# Edits to a minibinder against a CENP-V/GFA domain-containing protein

The target is a CENP-V/GFA domain-containing protein from Sordariales.

Target sequence: MADADKGLPVSCECGYIKFQTPSSKPLGTACCHCTSCRKQSASFFGTSVYFPTSQMFPLPADLESKLSIFTHPTESGNTMHCYFCPKCGVRVFHAGVLPDGNMRPVVAIKGGVIESGLDWKEMKPKHIYTRSAVMELPEEWECYETTAPAQYGPAPGDDAKGKETKEE

Starting binder: GKYAGMSPEEAYDFAKENADLIKEFKAENEGEYGISLDELNVEELTPEQAAVFVSFVEQHVEERGLSEPMALFYAIVDLLAVLRAKR

The predicted pose of the binder on its target:
Amino acid sequence: MADADKGLPVSCECGYIKFQTPSSKPLGTACCHCTSCRKQSASFFGTSVYFPTSQMFPLPADLESKLSIFTHPTESGNTMHCYFCPKCGVRVFHAGVLPDGNMRPVVAIKGGVIESGLDWKEMKPKHIYTRSAVMELPEEWECYETTAPAQYGPAPGDDAKGKETKEE
Amino acid sequence: GKYAGMSPEEAYDFAKENADLIKEFKAENEGEYGISLDELNVEELTPEQAAVFVSFVEQHVEERGLSEPMALFYAIVDLLAVLRAKR
């Protein structure tokens, strides 16, 4: 059936924020051990499930009106828009915004708010920023001290600014 | 517009002409988001896949108002989503 993919259910803790992910097939997943992600999640690492921004934005008006946003600059010069439930405080997704106001093309839905349908073992998340990890890292995890390596090298004039990739 | 009416072969040539710019955006986003885009090699798209890619570029330029460089990167992400939905 052409509309069989209704995405995955998302809910904050209190149920005020509810929506479906754009599809059941995310672009990828990551577990980030950086200090910022540990604070954002109040946990040893943050989780992200990635989807195309074009499939989530613009948000439906009802949903947009219910969400609160915390914004902060990133080292790359972008602004992170962190959407959360104003009633229970739970973060639901984060989106990067460039200095020119355009959103980056990938949005991160926080893994813990996806109610069902996601198999983390099958997704095999990449663990990034493990240099600041505060837990033992099982050998079977795919771990990177900073970020996963790019498929291609830097473009001309790009010296990998803001990227510290080490591949084992 | 510029994108309307491209044959699959013309779309392929367009994608190849922009490969370096797309690599730049892929490298920037792979590192920041920690996702793998390994299956997205713009230079190895079929003409049919390139036509789909160009249709996304057209949509993002005309409907979202993105500059062409940004629309290219949105479109490659959209193409990845399409490819993965078929698995």

All structures and outcomes here are computed predictions, and none has been tested by experiment.

1. Q: What do N29Y and F73E do to the starting binder? A: They are predicted to improve binding, and this candidate becomes the running best. Binder residue 29 trades a hydrogen bond to target Arg104 for packing against target Pro105 and Val106. Binder Glu73 still touches Pro105 and adds a salt bridge to Arg104. Together these gains may outweigh the contacts lost at target Gln151 and Tyr152.

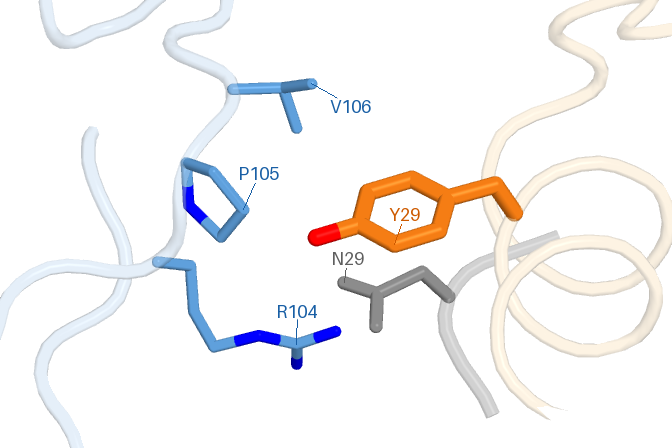
N29Y near target Arg104, Pro105 and Val106, with the old side chain gray, the new one orange and target residues blue. In every panel, a dashed line is a polar contact in that particular model; the discussion ignores those that don't recur across predictions.

2. Q: How does the running best fare with S36F and Y74S? A: The pair is predicted to impair binding and is dropped. Binder Phe36 gains contact with target Lys126 and Gln151. However, binder Tyr74 lies against target Thr53, Ser54 and Pro105 and hydrogen-bonds to the backbone of target Met103, whereas the much shorter serine only grazes Pro105. That loss is the likelier cause.

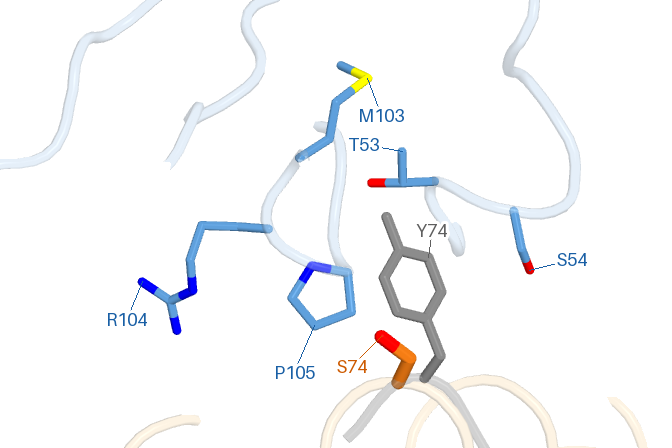
Y74S beside target Thr53, Ser54, Met103 and Pro105.

3. Q: What follows from K23E, G34A and I35L? A: They are predicted to be advantageous, and all three join the running best. In the binder's loop, Ala34 rests on target Lys126, which glycine hardly reaches, and Leu35 extends its packing from target Tyr50 to Leu27 and Gly28. Binder Glu23 merely brushes target Tyr152, so a closer nonpolar fit of the loop is a plausible explanation.

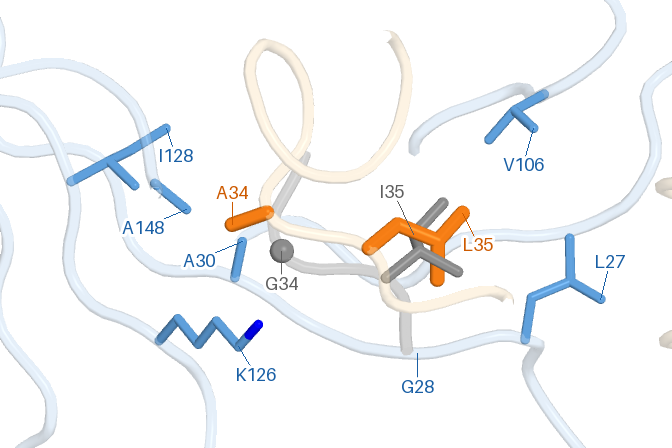
I35L and G34A with target Leu27, Gly28, Val106 and Lys126.

4. Q: What is the effect of E30Q with Y74F? A: This candidate is predicted to diminish binding and is set aside. Binder Gln30 settles against target Pro149, but Phe74, lacking a hydroxyl, loses the bond to target Met103 and retains only target Pro105. A backbone hydrogen bond between binder Gly31 and target Ala148 also disappears.

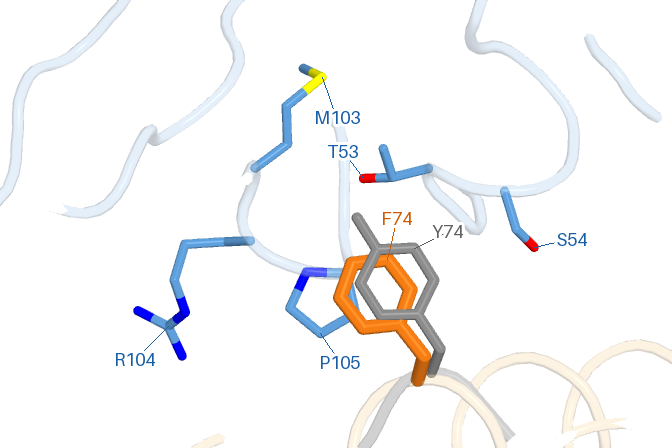
Y74F near target Thr53, Ser54, Met103 and Pro105.

5. Q: What if Y74F comes with E73D instead? A: The pair is predicted to be damaging, so neither edit stays. The ring of binder Phe74 keeps contact with target Thr53, Arg104 and Pro105, yet the bonds to target Met103 and Ala148 are again missing. The shorter binder Asp73 no longer reaches Arg104. Both Y74F candidates suggest that the hydroxyl matters, though neither isolates it.

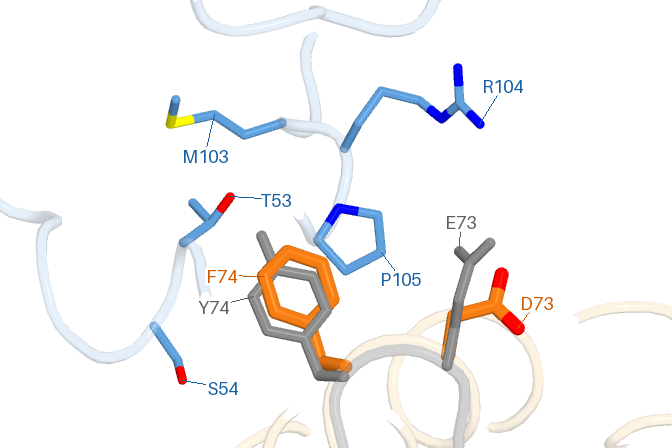
Y74F and E73D with target Thr53, Met103, Arg104 and Pro105.

6. Q: How do E30Y, L35I and M70E compare with the running best? A: They are predicted to impair binding and are discarded. Binder Met70 lies against target Leu98, whereas Glu70 hydrogen-bonds to target Asn102 but sits near target Asp100, where like charges may repel. Binder Ile35 also loses target Gly28. New packing of binder Tyr30 on target Lys126 and Ala148 apparently fails to compensate.

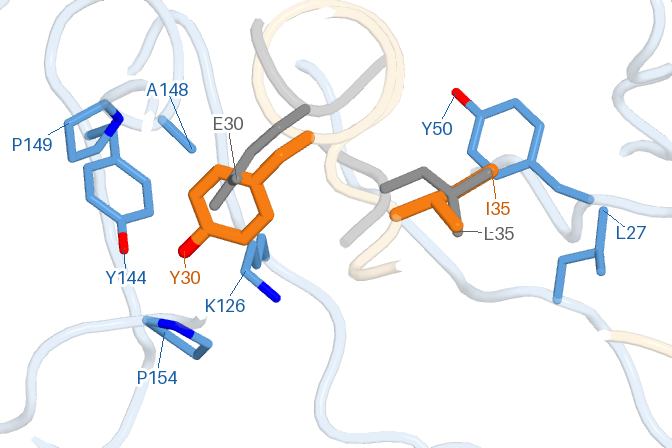
E30Y and L35I among target Leu27, Tyr50, Lys126 and Ala148.

7. Q: What happens with A27Y and L35W? A: This candidate is predicted to be severely damaging and is dropped. Binder Tyr27 gains packing against target Ala150, Tyr152 and Gly153, and binder Trp35 keeps leucine's partners. The larger rings may displace the backbone, since the bond to target Ala148 is lost, but the contacts do not readily explain so large a setback.

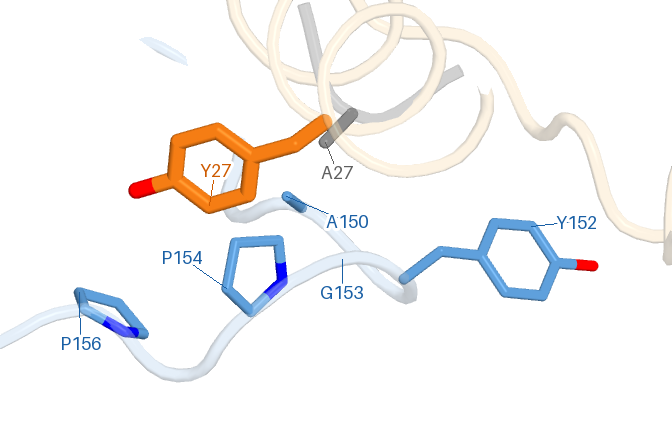
A27Y beside target Ala150, Tyr152 and Gly153.

8. Q: Where do Y29W, E73K and D78G lead? A: They are predicted to diminish binding sharply, leaving the running best unchanged. Binder Trp29 loses target Val106, and binder Gly78 cannot make aspartate's hydrogen bond to target Ser54. Binder Lys73 has no lasting contact, perhaps because target Arg104 repels its positive charge. The bond to target Ala148 goes too, and any of these losses could contribute.

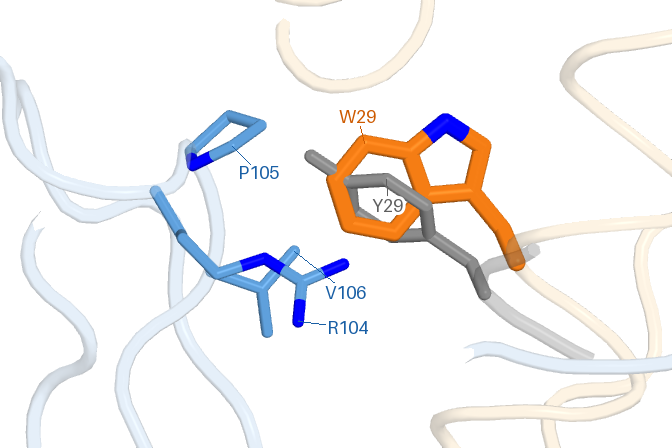
Y29W next to target Arg104, Pro105 and Val106.

9. Q: What comes of L35Q and L66S? A: The pair is predicted to impair binding greatly and is not kept. Binder Gln35 hydrogen-bonds to the backbone of target Thr29 but gives up target Leu27 and Tyr50, suggesting that this patch prefers a nonpolar side chain. Binder Ser66 loses only a faint contact with target Asn102. Elsewhere, contacts with target Thr53, Pro105 and Ala148 fall away.

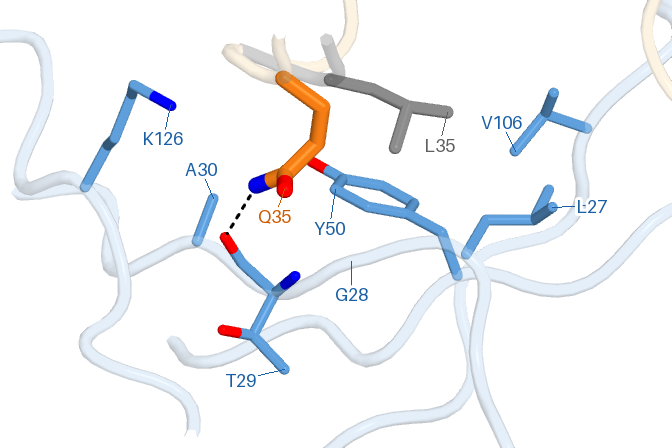
L35Q with target Leu27, Gly28, Thr29 and Tyr50.

10. Q: How does a candidate with L35I and V77Y fare? A: It is predicted to be highly damaging and is set aside. Binder Tyr77 retains valine's contacts with target Pro52, Pro105 and Val106 and reaches target Leu27, which binder Ile35 loses. The bond to target Ala148 is also lost. The ring may be too bulky for a site that valine already fills.

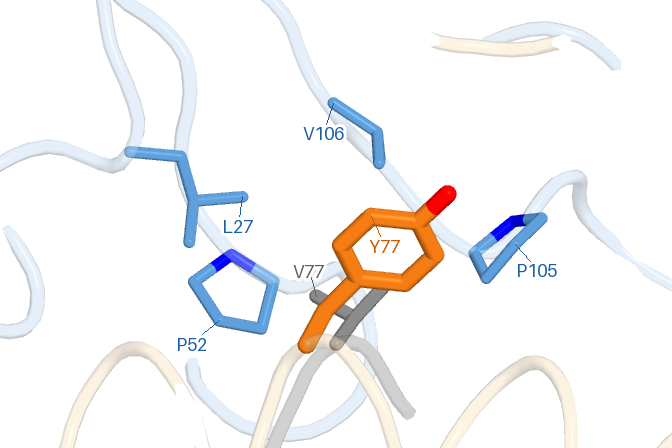
V77Y among target Leu27, Pro52, Pro105 and Val106.

11. Q: What about S36L with V77T? A: These edits are predicted to diminish binding markedly, and neither is retained. Binder Thr77 is about valine's size but polar, and it loses target Pro52 and Val106. Binder Leu36 moves onto target Leu27, Gly28 and Tyr50 as the whole binder shifts, and binder Glu32 loses its salt bridge to target Arg104. Either edit could drive the rearrangement.

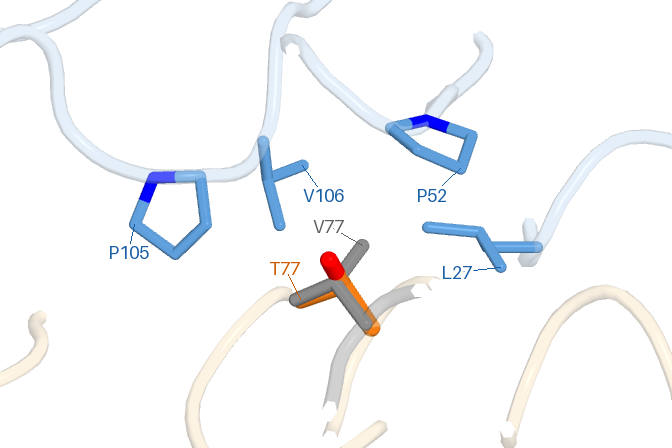
V77T near target Leu27, Pro52, Pro105 and Val106.

12. Q: What do Y33G, E73Y and V77F do together? A: They are predicted to impair binding severely and are discarded. Binder Tyr33 both lies against target Tyr50 and bonds to it through its own backbone, while Gly33 bonds to target Ala148 instead. Binder Tyr73 rests on target Pro105, and binder Phe77 exchanges target Pro52 for Leu27. Binder Glu28 also loses its salt bridge to target Arg104, so the disruption appears widespread.

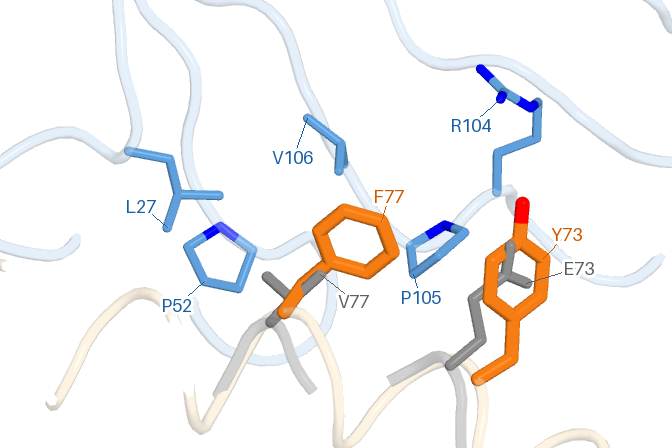
V77F and E73Y with target Leu27, Pro52, Arg104 and Pro105.

13. Q: What results from E28I, Y33E and A34V? A: The combination is predicted to be very damaging and is dropped. Uncharged binder Ile28 cannot form the salt bridge to target Arg104, and binder Glu33 keeps the backbone bond to target Tyr50 without the ring's packing. Binder Val34 adds contacts with target Ala30 and Ile128, but the binder changes position and loses its bond to target Ala148.

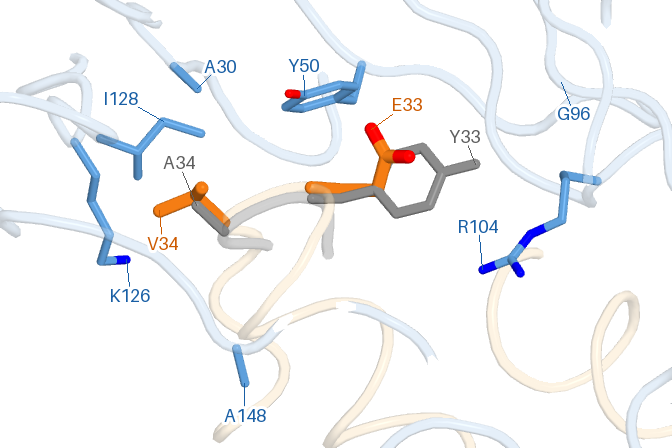
A34V and Y33E near target Ala30, Tyr50, Lys126 and Ile128.

14. Q: How do A27L, Y33Q and H60Q affect the running best? A: They are predicted to diminish binding greatly and are not adopted. Binder Gln33 still touches target Tyr50 but loses the backbone hydrogen bond to it. Binder residues 27 and 60 have only glancing contacts before and after. Removal of the tyrosine is the likeliest cause, though these modest changes explain the result only partly.

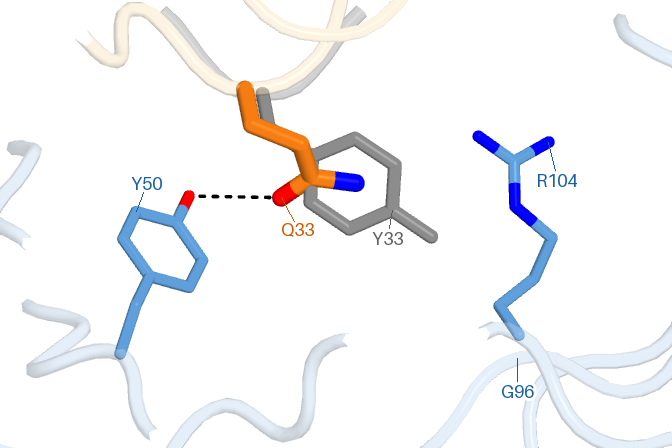
Y33Q beside target Tyr50, Gly96 and Arg104.

15. Q: What happens with L21I and L37F? A: The pair is predicted to boost binding and is carried into the running best. Neither binder position has a lasting target contact before or after, so direct contacts offer no explanation. Elsewhere, binder Glu23, Glu30 and Ala81 gain packing against target Tyr152, Ala150 and Pro52, respectively, perhaps through an adjustment within the binder's fold.

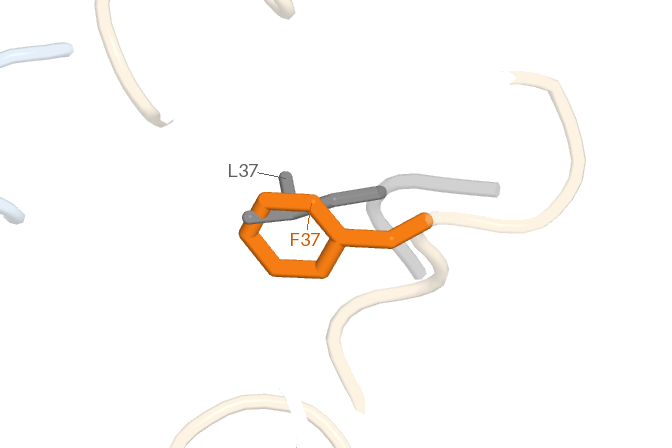
L37F, with no target residue near enough to be drawn.

16. Q: What is the effect of V77Q and A81Q? A: This candidate is predicted to impair binding strongly and is set aside. Binder Gln81 adds hydrogen bonds to target Ser23 and Gln55, but binder Gln77 loses target Pro105. Binder Tyr33 also loses its bond to target Tyr50, and binder Leu80 leaves target Leu27. Long polar side chains probably fit this largely nonpolar surface poorly.

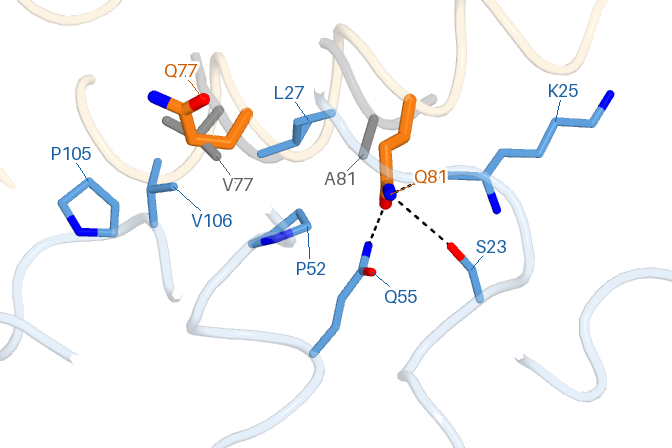
V77Q and A81Q with target Ser23, Pro52, Gln55 and Pro105.

Candidate 15 is the best overall and is predicted to improve binding greatly over the start. It carries L21I, K23E, N29Y, G34A, I35L, L37F and F73E.

Final binder: GKYAGMSPEEAYDFAKENADIIEEFKAEYEGEYALSFDELNVEELTPEQAAVFVSFVEQHVEERGLSEPMALEYAIVDLLAVLRAKR

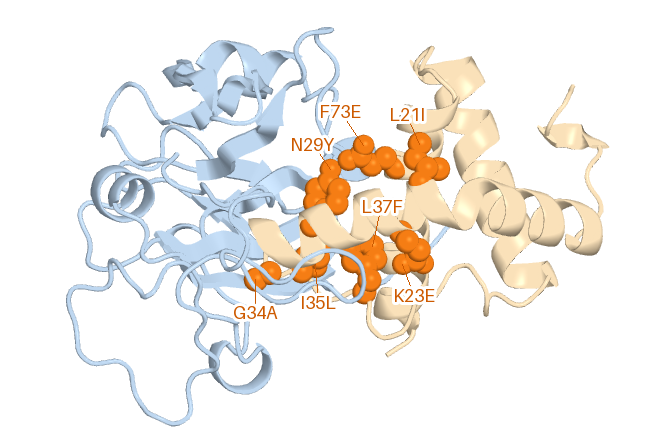
The final complex, with the target pale blue, the binder pale orange and side chains that differ from the start as orange spheres.

What does this target want from a binder? Because the edits come in groups, preferences at single positions are inferences. The predictions favor closely fitted nonpolar packing over target Leu27, Tyr50, Pro52, Pro105 and Val106, supplied by tyrosines at binder positions 29 and 33, leucine at 35 and a compact valine at 77. Alongside these, they favor small alanines at binder positions 34 and 81, nonpolar Met70 against target Leu98, and binder Ile21 with Phe37 away from the interface.

Around that patch, the predictions favor glutamates at binder positions 28, 32 and 73 to pair with target Arg104. They also favor hydrogen bonds from binder Tyr74 to target Met103, from binder Asp78 to target Ser54, and from the backbone of binder Gly31 to target Ala148. In the binder, they disfavor bulky rings or polar groups at 35 and 77, replacing Tyr33 or Tyr74, a positive charge near target Arg104 and a negative one near target Asp100. Added contacts seldom appear to help when they cost these existing ones.